The target was a WYL domain-containing protein from Companilactobacillus.

Target sequence: MQKIQNDYEKNYHDIKFECTLTKLGVELFYKNNYPNMYLKKVNKVYYLYGGYNQEEFDYMVQYLITLGNNVKINYPQELKDAYLAELKRIIAQY

Starting nanobody, numbered sequentially along the chain: QVQLQESGGGLVQAGGSLRLSCAASGSTSSIYGSGWYRQAPGKEREFVAAIRWSGSTSYADSVKGRFTISRDNAKNTVYLQMNSLKPEDTAVYYCAVFAVPRGPKRYWGQGTQVTVSS

All structures and outcomes described here were computed, so they are predictions of binding and not measurements.

The first step introduced P104K in CDR3 of the starting nanobody, which served as the template. The proline had rested against target P35 and Y59. Predicted binding was essentially unchanged. The lysine kept those contacts, reached target Y34 and hydrogen-bonded to the backbone of N33, but the cost of ordering a flexible side chain may have offset these additions. The mutation was not retained.

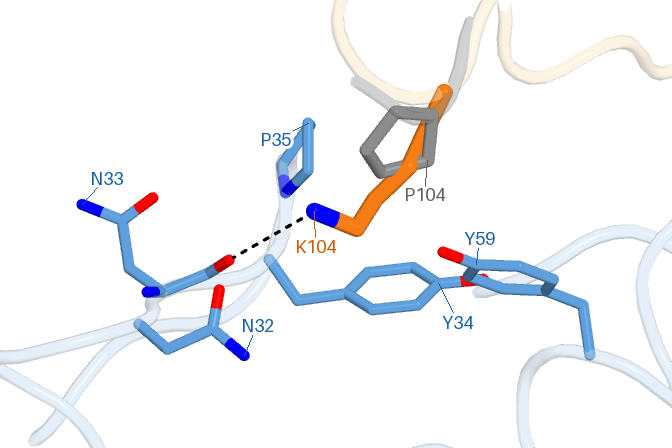
P104K near target N32, N33, Y34, P35 and Y59, with the old side chain in gray, the new one in orange and target residues in blue. Throughout, dashed lines are the polar contacts of just the one model drawn; the discussion ignores those that don't recur across predictions.

V100A shortened a CDR3 side chain that lay against target Y59. The mutation was predicted to be harmless, though of no benefit, and the template stayed as it was. Alanine still reached Y59, suggesting that a methyl group sufficed for this contact.

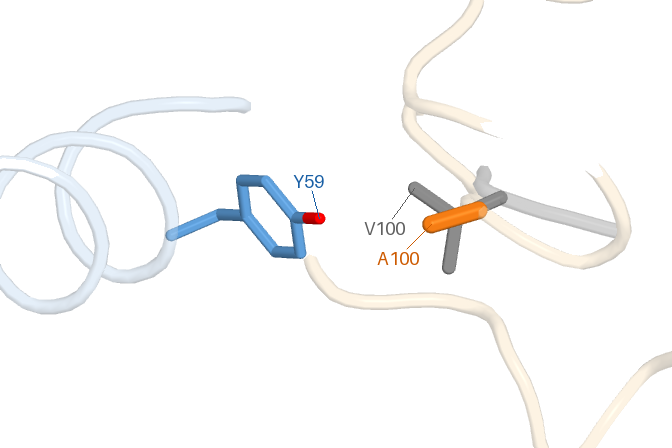
V100A beside target Y59.

The next step combined Y32F, R52Y and F98I. Binder Y32, in CDR1, had leaned on target Y59, and F98, in CDR3, on E55, E56 and Y59. Binder R52, in CDR2, had hydrogen-bonded to the side chain and backbone of target Q54, lain along F57 and D58, and formed a salt bridge with E78. The variant was a far poorer predicted binder and could not be placed reliably on the target. Losing the arginine's charge was a plausible cause, although the mutations could not be judged separately.

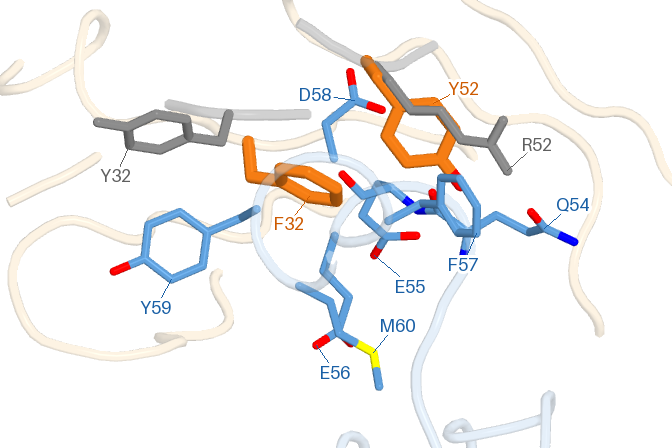
R52Y and Y32F, laid onto the template's pose, near target Q54 to M60.

In CDR2, W53M replaced a tryptophan that both contacted and hydrogen-bonded to target D58. It was predicted to be tolerated, without displacing the template. Residue 53 now bonded to D58 through its backbone, so the indole ring appeared dispensable.

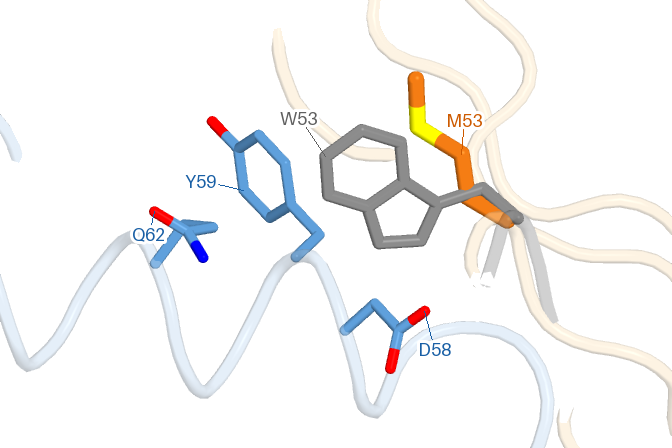
W53M with target D58, Y59 and Q62.

A50L and S58G were then made together in CDR2. Binder A50 had sat against target Q54 and E55, while binder S58 only grazed Q54. The modelled interface deteriorated, and no dependable pose emerged. Leucine may have been too large for the space under these polar residues, or glycine may have loosened the binder's strand.

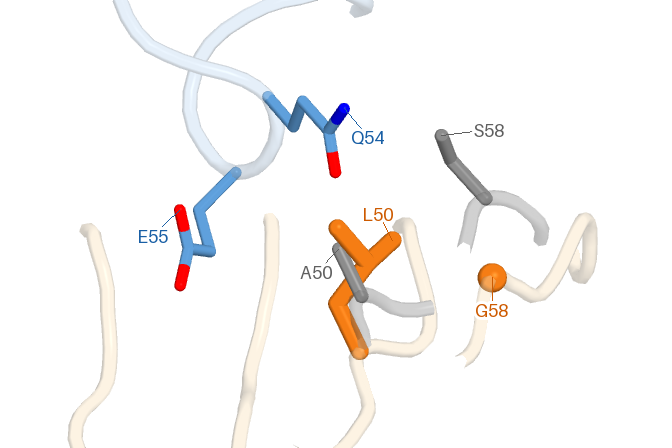
A50L and S58G near target Q54 and E55.

F98R, V100S and K105Y altered CDR3, where F98 had covered target E55, E56 and Y59, V100 had touched Y59, and K105 had no stable partner. Predicted binding was greatly reduced, with the binder's position left uncertain. Removing nonpolar surface from around target Y59 may have cost more than a new positive charge near the glutamates could repay.

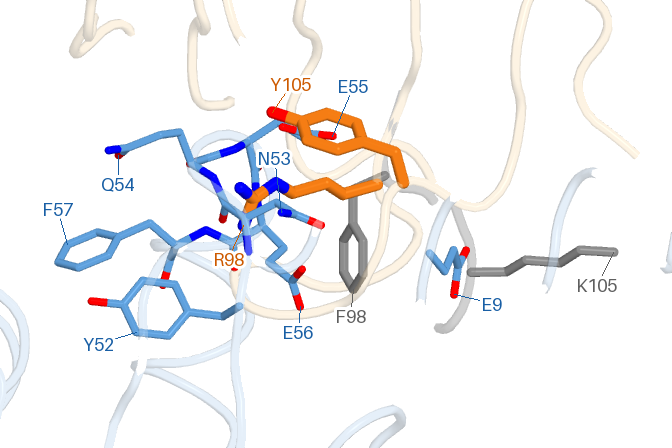
F98R and K105Y, laid onto the template's pose, near target E9 and Y52 to F57.

P104K returned in the company of G103T. Binder G103 had made no lasting contact, and P104 had rested on target P35 and Y59. This variant was a better predicted binder and became the template. T103 merely brushed target P35, but K104 lay along Y34, P35 and N36, hydrogen-bonded to the backbones of P35 and G51, and formed a salt bridge with E56. Binder R106 gained a salt bridge to target E9 while losing its hydrogen bond to N53, and binder P101 replaced V100 against Y59. Since P104K alone had been neutral, the threonine seemed necessary, perhaps because it restricted the loop and redirected the lysine.

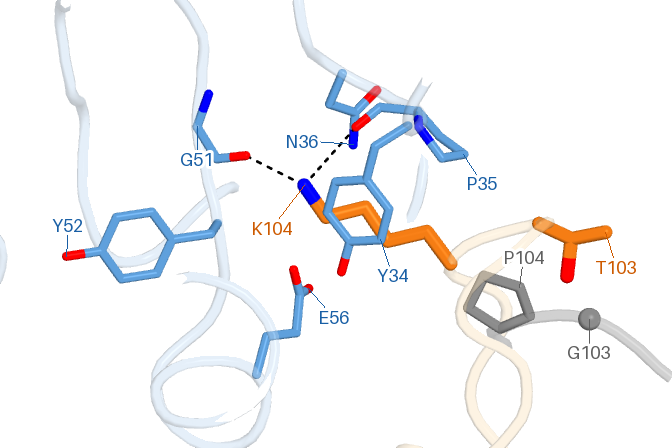
P104K and G103T, with the old binder laid onto the new pose, near target Y34, P35, N36, G51, Y52 and E56.

S34D changed a CDR1 serine at the very edge of contact with target E55. The substitution was predicted to be harmful and was dropped. The aspartate was just as marginal a contact, but it brought a negative charge near the glutamate, making repulsion the likely explanation.

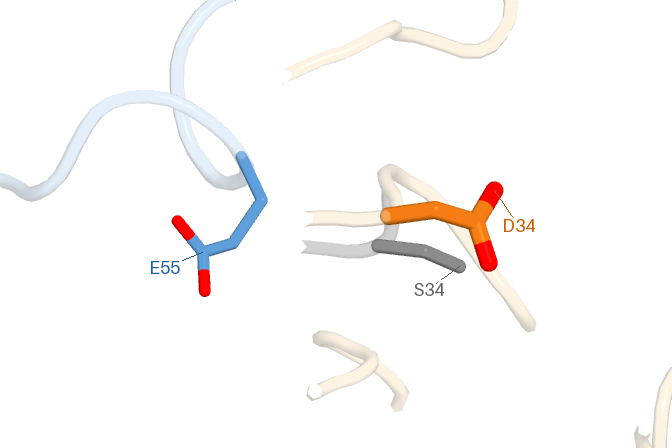
S34D beside target E55.

The following step joined S54G and S58P in CDR2 with V100A in CDR3. In the template, binder S54 hydrogen-bonded to target D58 through both side chain and backbone, binder S58 hydrogen-bonded to target Q54, and V100 had no steady partner. The modelled interface improved greatly, and all three mutations were carried forward. G54 kept the backbone bond to D58, P58 settled against Q54, and A100 met Y59. Binder A50 regained target E55 and W53 reached Y59, while K104 traded its bonds to the P35 and G51 backbones for one to target N32. Glycine may have eased the CDR2 turn and proline stiffened the adjoining strand. V100A had been neutral in the starting design, but no single mutation could be credited here.

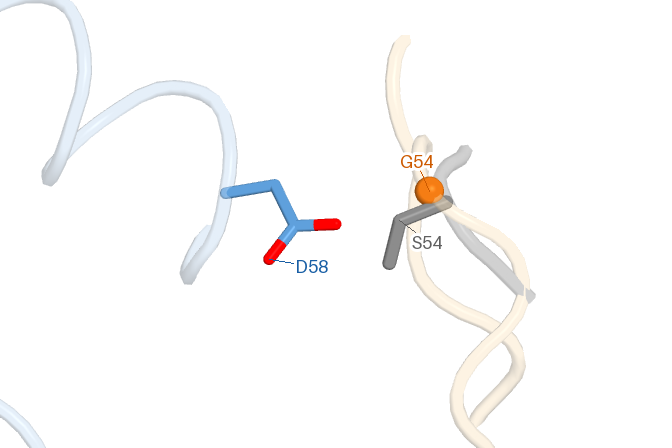
S54G beside target D58.

F98K and K104R were next applied to CDR3. F98 had lain over target E55, E56 and Y59, while K104 had hydrogen-bonded to N32 and the N33 backbone and contacted Y34, P35 and Y59. The pair was predicted to be severely damaging. K98 kept the phenylalanine's neighbors, but R104 retained only P35, and binder W53 and A100 both left Y59. Preserving the charge at 104 was thus not enough in this pairing, possibly because the guanidinium group fitted poorly or because the loop relied on the ring at 98.

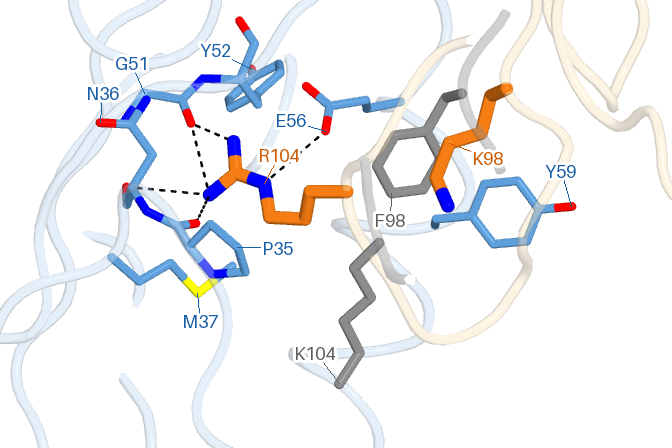
K104R and F98K near target P35, N36, M37, G51, Y52, E56 and Y59.

Another step combined A50N, K104I and R106Q. Binder A50 had contacted target Q54 and E55, and K104 had spanned the N32 to P35 loop and Y59. R106, in CDR3, had formed salt bridges with target E9 and E55, hydrogen-bonded to N53 and lain against Y12. Predicted binding fell sharply. N50 and Q106 each hydrogen-bonded to E55, and Q106 also bonded to target N11 and Y12, but the salt bridges were gone and I104 touched only Y34 and P35. Neutral hydrogen bonds apparently could not stand in for positive charges on this acidic surface.

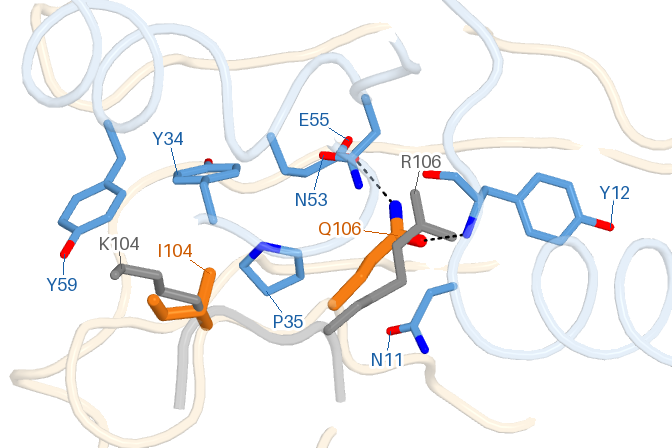
R106Q and K104I near target N11, Y12, Y34, P35, N53, E55 and Y59.

G54N added a side chain to the CDR2 glycine, whose backbone hydrogen-bonded to target D58. The result was a poorer predicted binder. Asparagine kept that bond and added its own to D58, yet binder A50 lost target E55 and framework W108 lost target Y8. The local gain may have come at the price of shifting the binder as a whole.

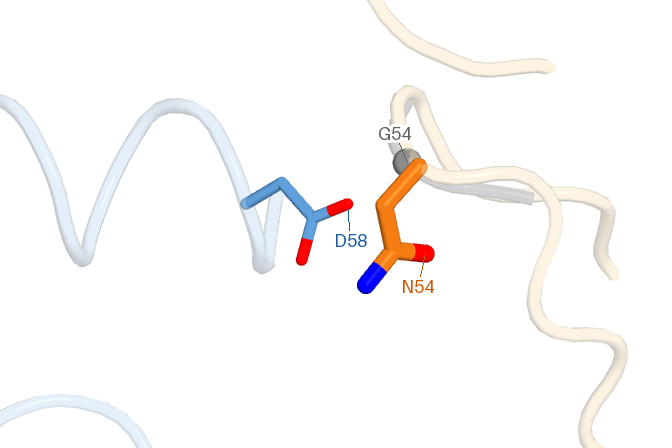
G54N beside target D58.

At the same position, G54P exchanged the glycine that bonded to target D58 for a rigid ring. The modelled interface deteriorated markedly. Proline touched D58 but, lacking an amide hydrogen, could not donate a backbone hydrogen bond, and neighboring binder W53 came away from D58 and Y59. Together with G54N, this suggested that the turn was best served by a small, flexible residue with a free backbone NH.

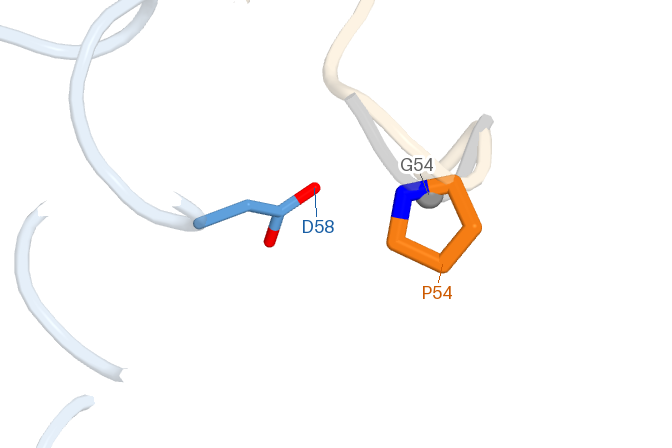
G54P beside target D58.

A50Y, R52N and G54Y then remodelled CDR2. Binder A50 had sat on target Q54 and E55, R52 had linked Q54, F57, D58 and E78, and G54 had bonded to D58. This combination was predicted to be highly damaging, and it yielded no trustworthy pose. Crowding by either tyrosine or loss of the arginine's reach and charge could have been responsible.

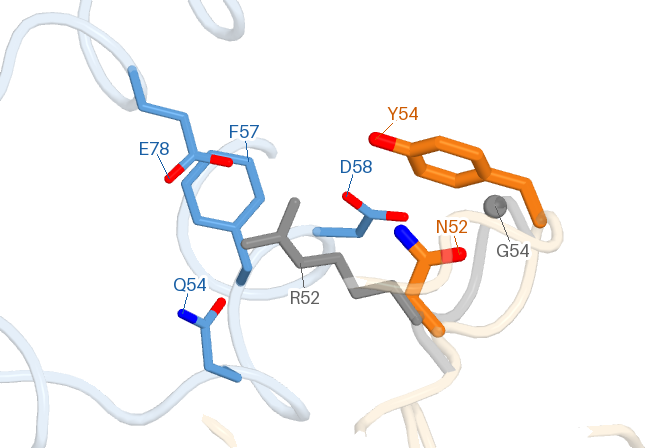
R52N and G54Y, laid onto the template's pose, near target Q54, F57, D58 and E78.

R106I removed only the CDR3 arginine that bridged target E9 and E55 and contacted Y12 and N53. On its own it made a much poorer predicted binder, one that found no well-defined position. A branched hydrocarbon could neither pair with the glutamates nor hydrogen-bond to N53, which pointed to R106 as an electrostatic anchor.

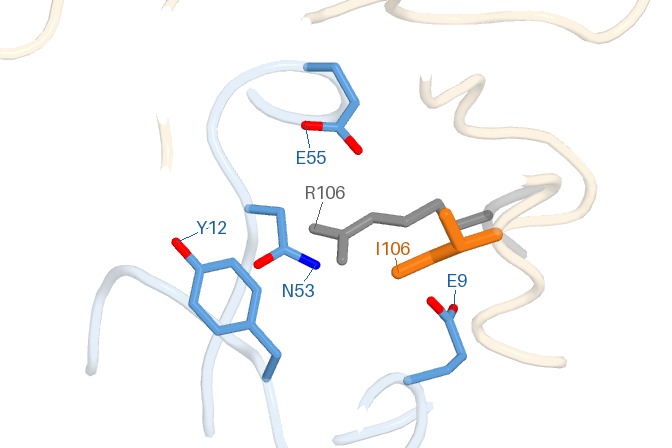
R106I, laid onto the template's pose, near target E9, Y12, N53 and E55.

V97F was paired with F98R at the base of CDR3, where V97 had skimmed target E55 and F98 had covered E55, E56 and Y59. Predicted binding was strongly reduced. F97 found no stable partner, and R98 formed a salt bridge with E56 but gave up E55 and Y59. Binder A100 also left Y59, and K104 lost its bonds to target N32 and N33. The phenylalanine at 98 may have supported the rest of the loop, although the added bulk at 97 could also have disturbed it.

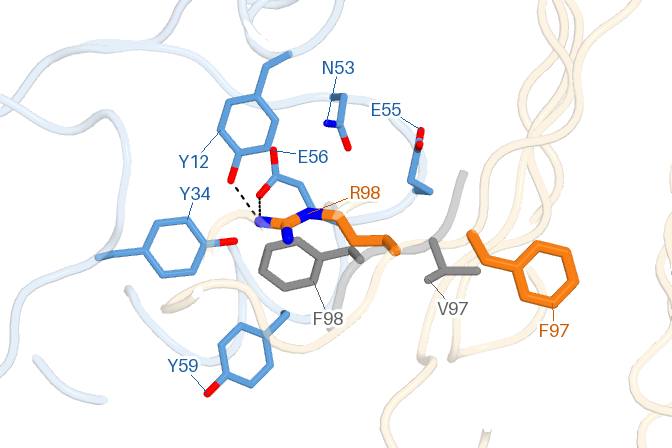
F98R and V97F near target Y12, Y34, N53, E55, E56 and Y59.

A99V enlarged a CDR3 residue that had no persistent contact with the target. It was predicted to be advantageous and entered the template. The valine likewise stayed clear of the target, but binder K104 now also reached target Y63. Direct contacts at 99 did not explain the gain; the branched side chain may have steadied the loop from within.

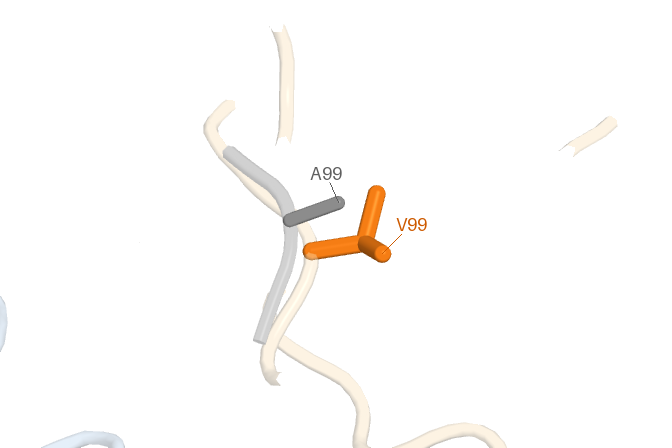
A99V, with no target residue close enough to be drawn.

R52L and R106Q replaced the CDR2 arginine that engaged target Q54, F57, D58 and E78 and the CDR3 arginine that engaged E9, Y12, N53 and E55. The modelled interface deteriorated severely, and the arrangement of the complex became uncertain. Neither replacement was charged, so the loss of salt bridges on both sides of the site was the probable cause.

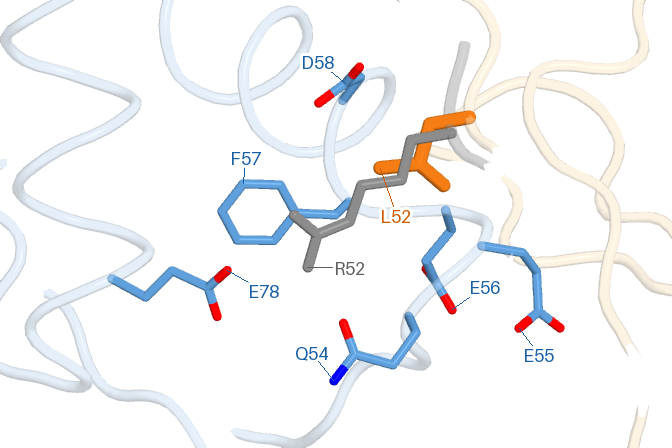
R52L, laid onto the template's pose, near target Q54 to D58 and E78.

R52V changed just the CDR2 arginine, with its hydrogen bonds to target Q54, contacts with F57 and D58, and salt bridge to E78. It was predicted to be very harmful, again leaving no credible pose. Valine was presumably too short and nonpolar to serve these partners, consistent with the earlier variants carrying tyrosine, asparagine or leucine there.

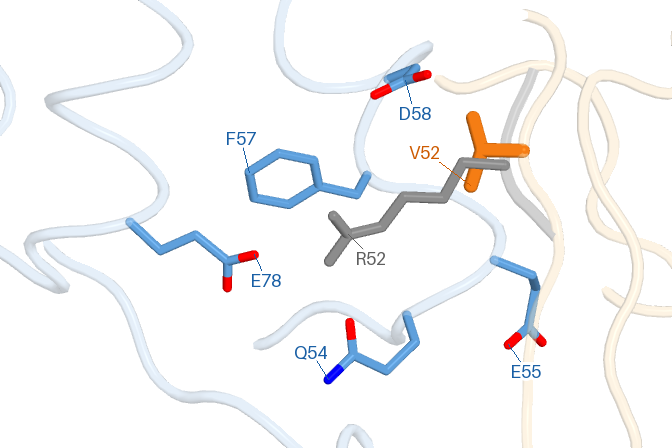
R52V, laid onto the template's pose, near target Q54, E55, F57, D58 and E78.

The best design overall carried S54G, S58P, A99V, V100A, G103T and P104K. It had a confidently modelled interface and was a far better predicted binder than the starting nanobody.

Final sequence: QVQLQESGGGLVQAGGSLRLSCAASGSTSSIYGSGWYRQAPGKEREFVAAIRWGGSTPYADSVKGRFTISRDNAKNTVYLQMNSLKPEDTAVYYCAVFVAPRTKKRYWGQGTQVTVSS

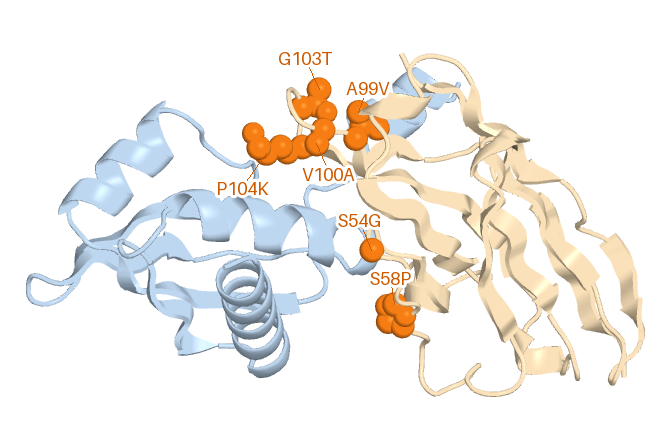
The final complex, with the target in pale blue, the binder in pale orange and the side chains that differ from the start as orange spheres.

Taken together, the predictions favored a binder that met the acidic helix around target Q54 to Y59 with long, positively charged side chains. Binder R52 tied target Q54 to E78, and R106 joined E9, N53 and E55; replacing either alone with a branched hydrophobic residue greatly reduced predicted binding. Between them, the favored designs kept aromatic residues: binder Y32 on target Y59, F98 over E55, E56 and Y59, and framework Y37 and F47 against E55 and Q54, respectively. Every variant lacking F98 fared much worse, although none changed it alone. Lysine at 104, reaching the target's N32 to P35 loop, was favored in company with threonine at 103.

Elsewhere, the predictions favored residues that seemed to shape the loops: glycine at binder position 54 with its backbone free to bond to target D58, proline at 58, valine at 99 and a small alanine at 50. Positions 53 and 100 tolerated methionine and alanine, respectively. The changes to avoid were removing either anchoring arginine, placing an acid near target E55, putting asparagine or proline at binder position 54 and, less certainly, enlarging residue 50 or exchanging the ring at 98 for a charge. An added hydrogen bond or salt bridge did not by itself make a better predicted binder when established contacts were lost with it.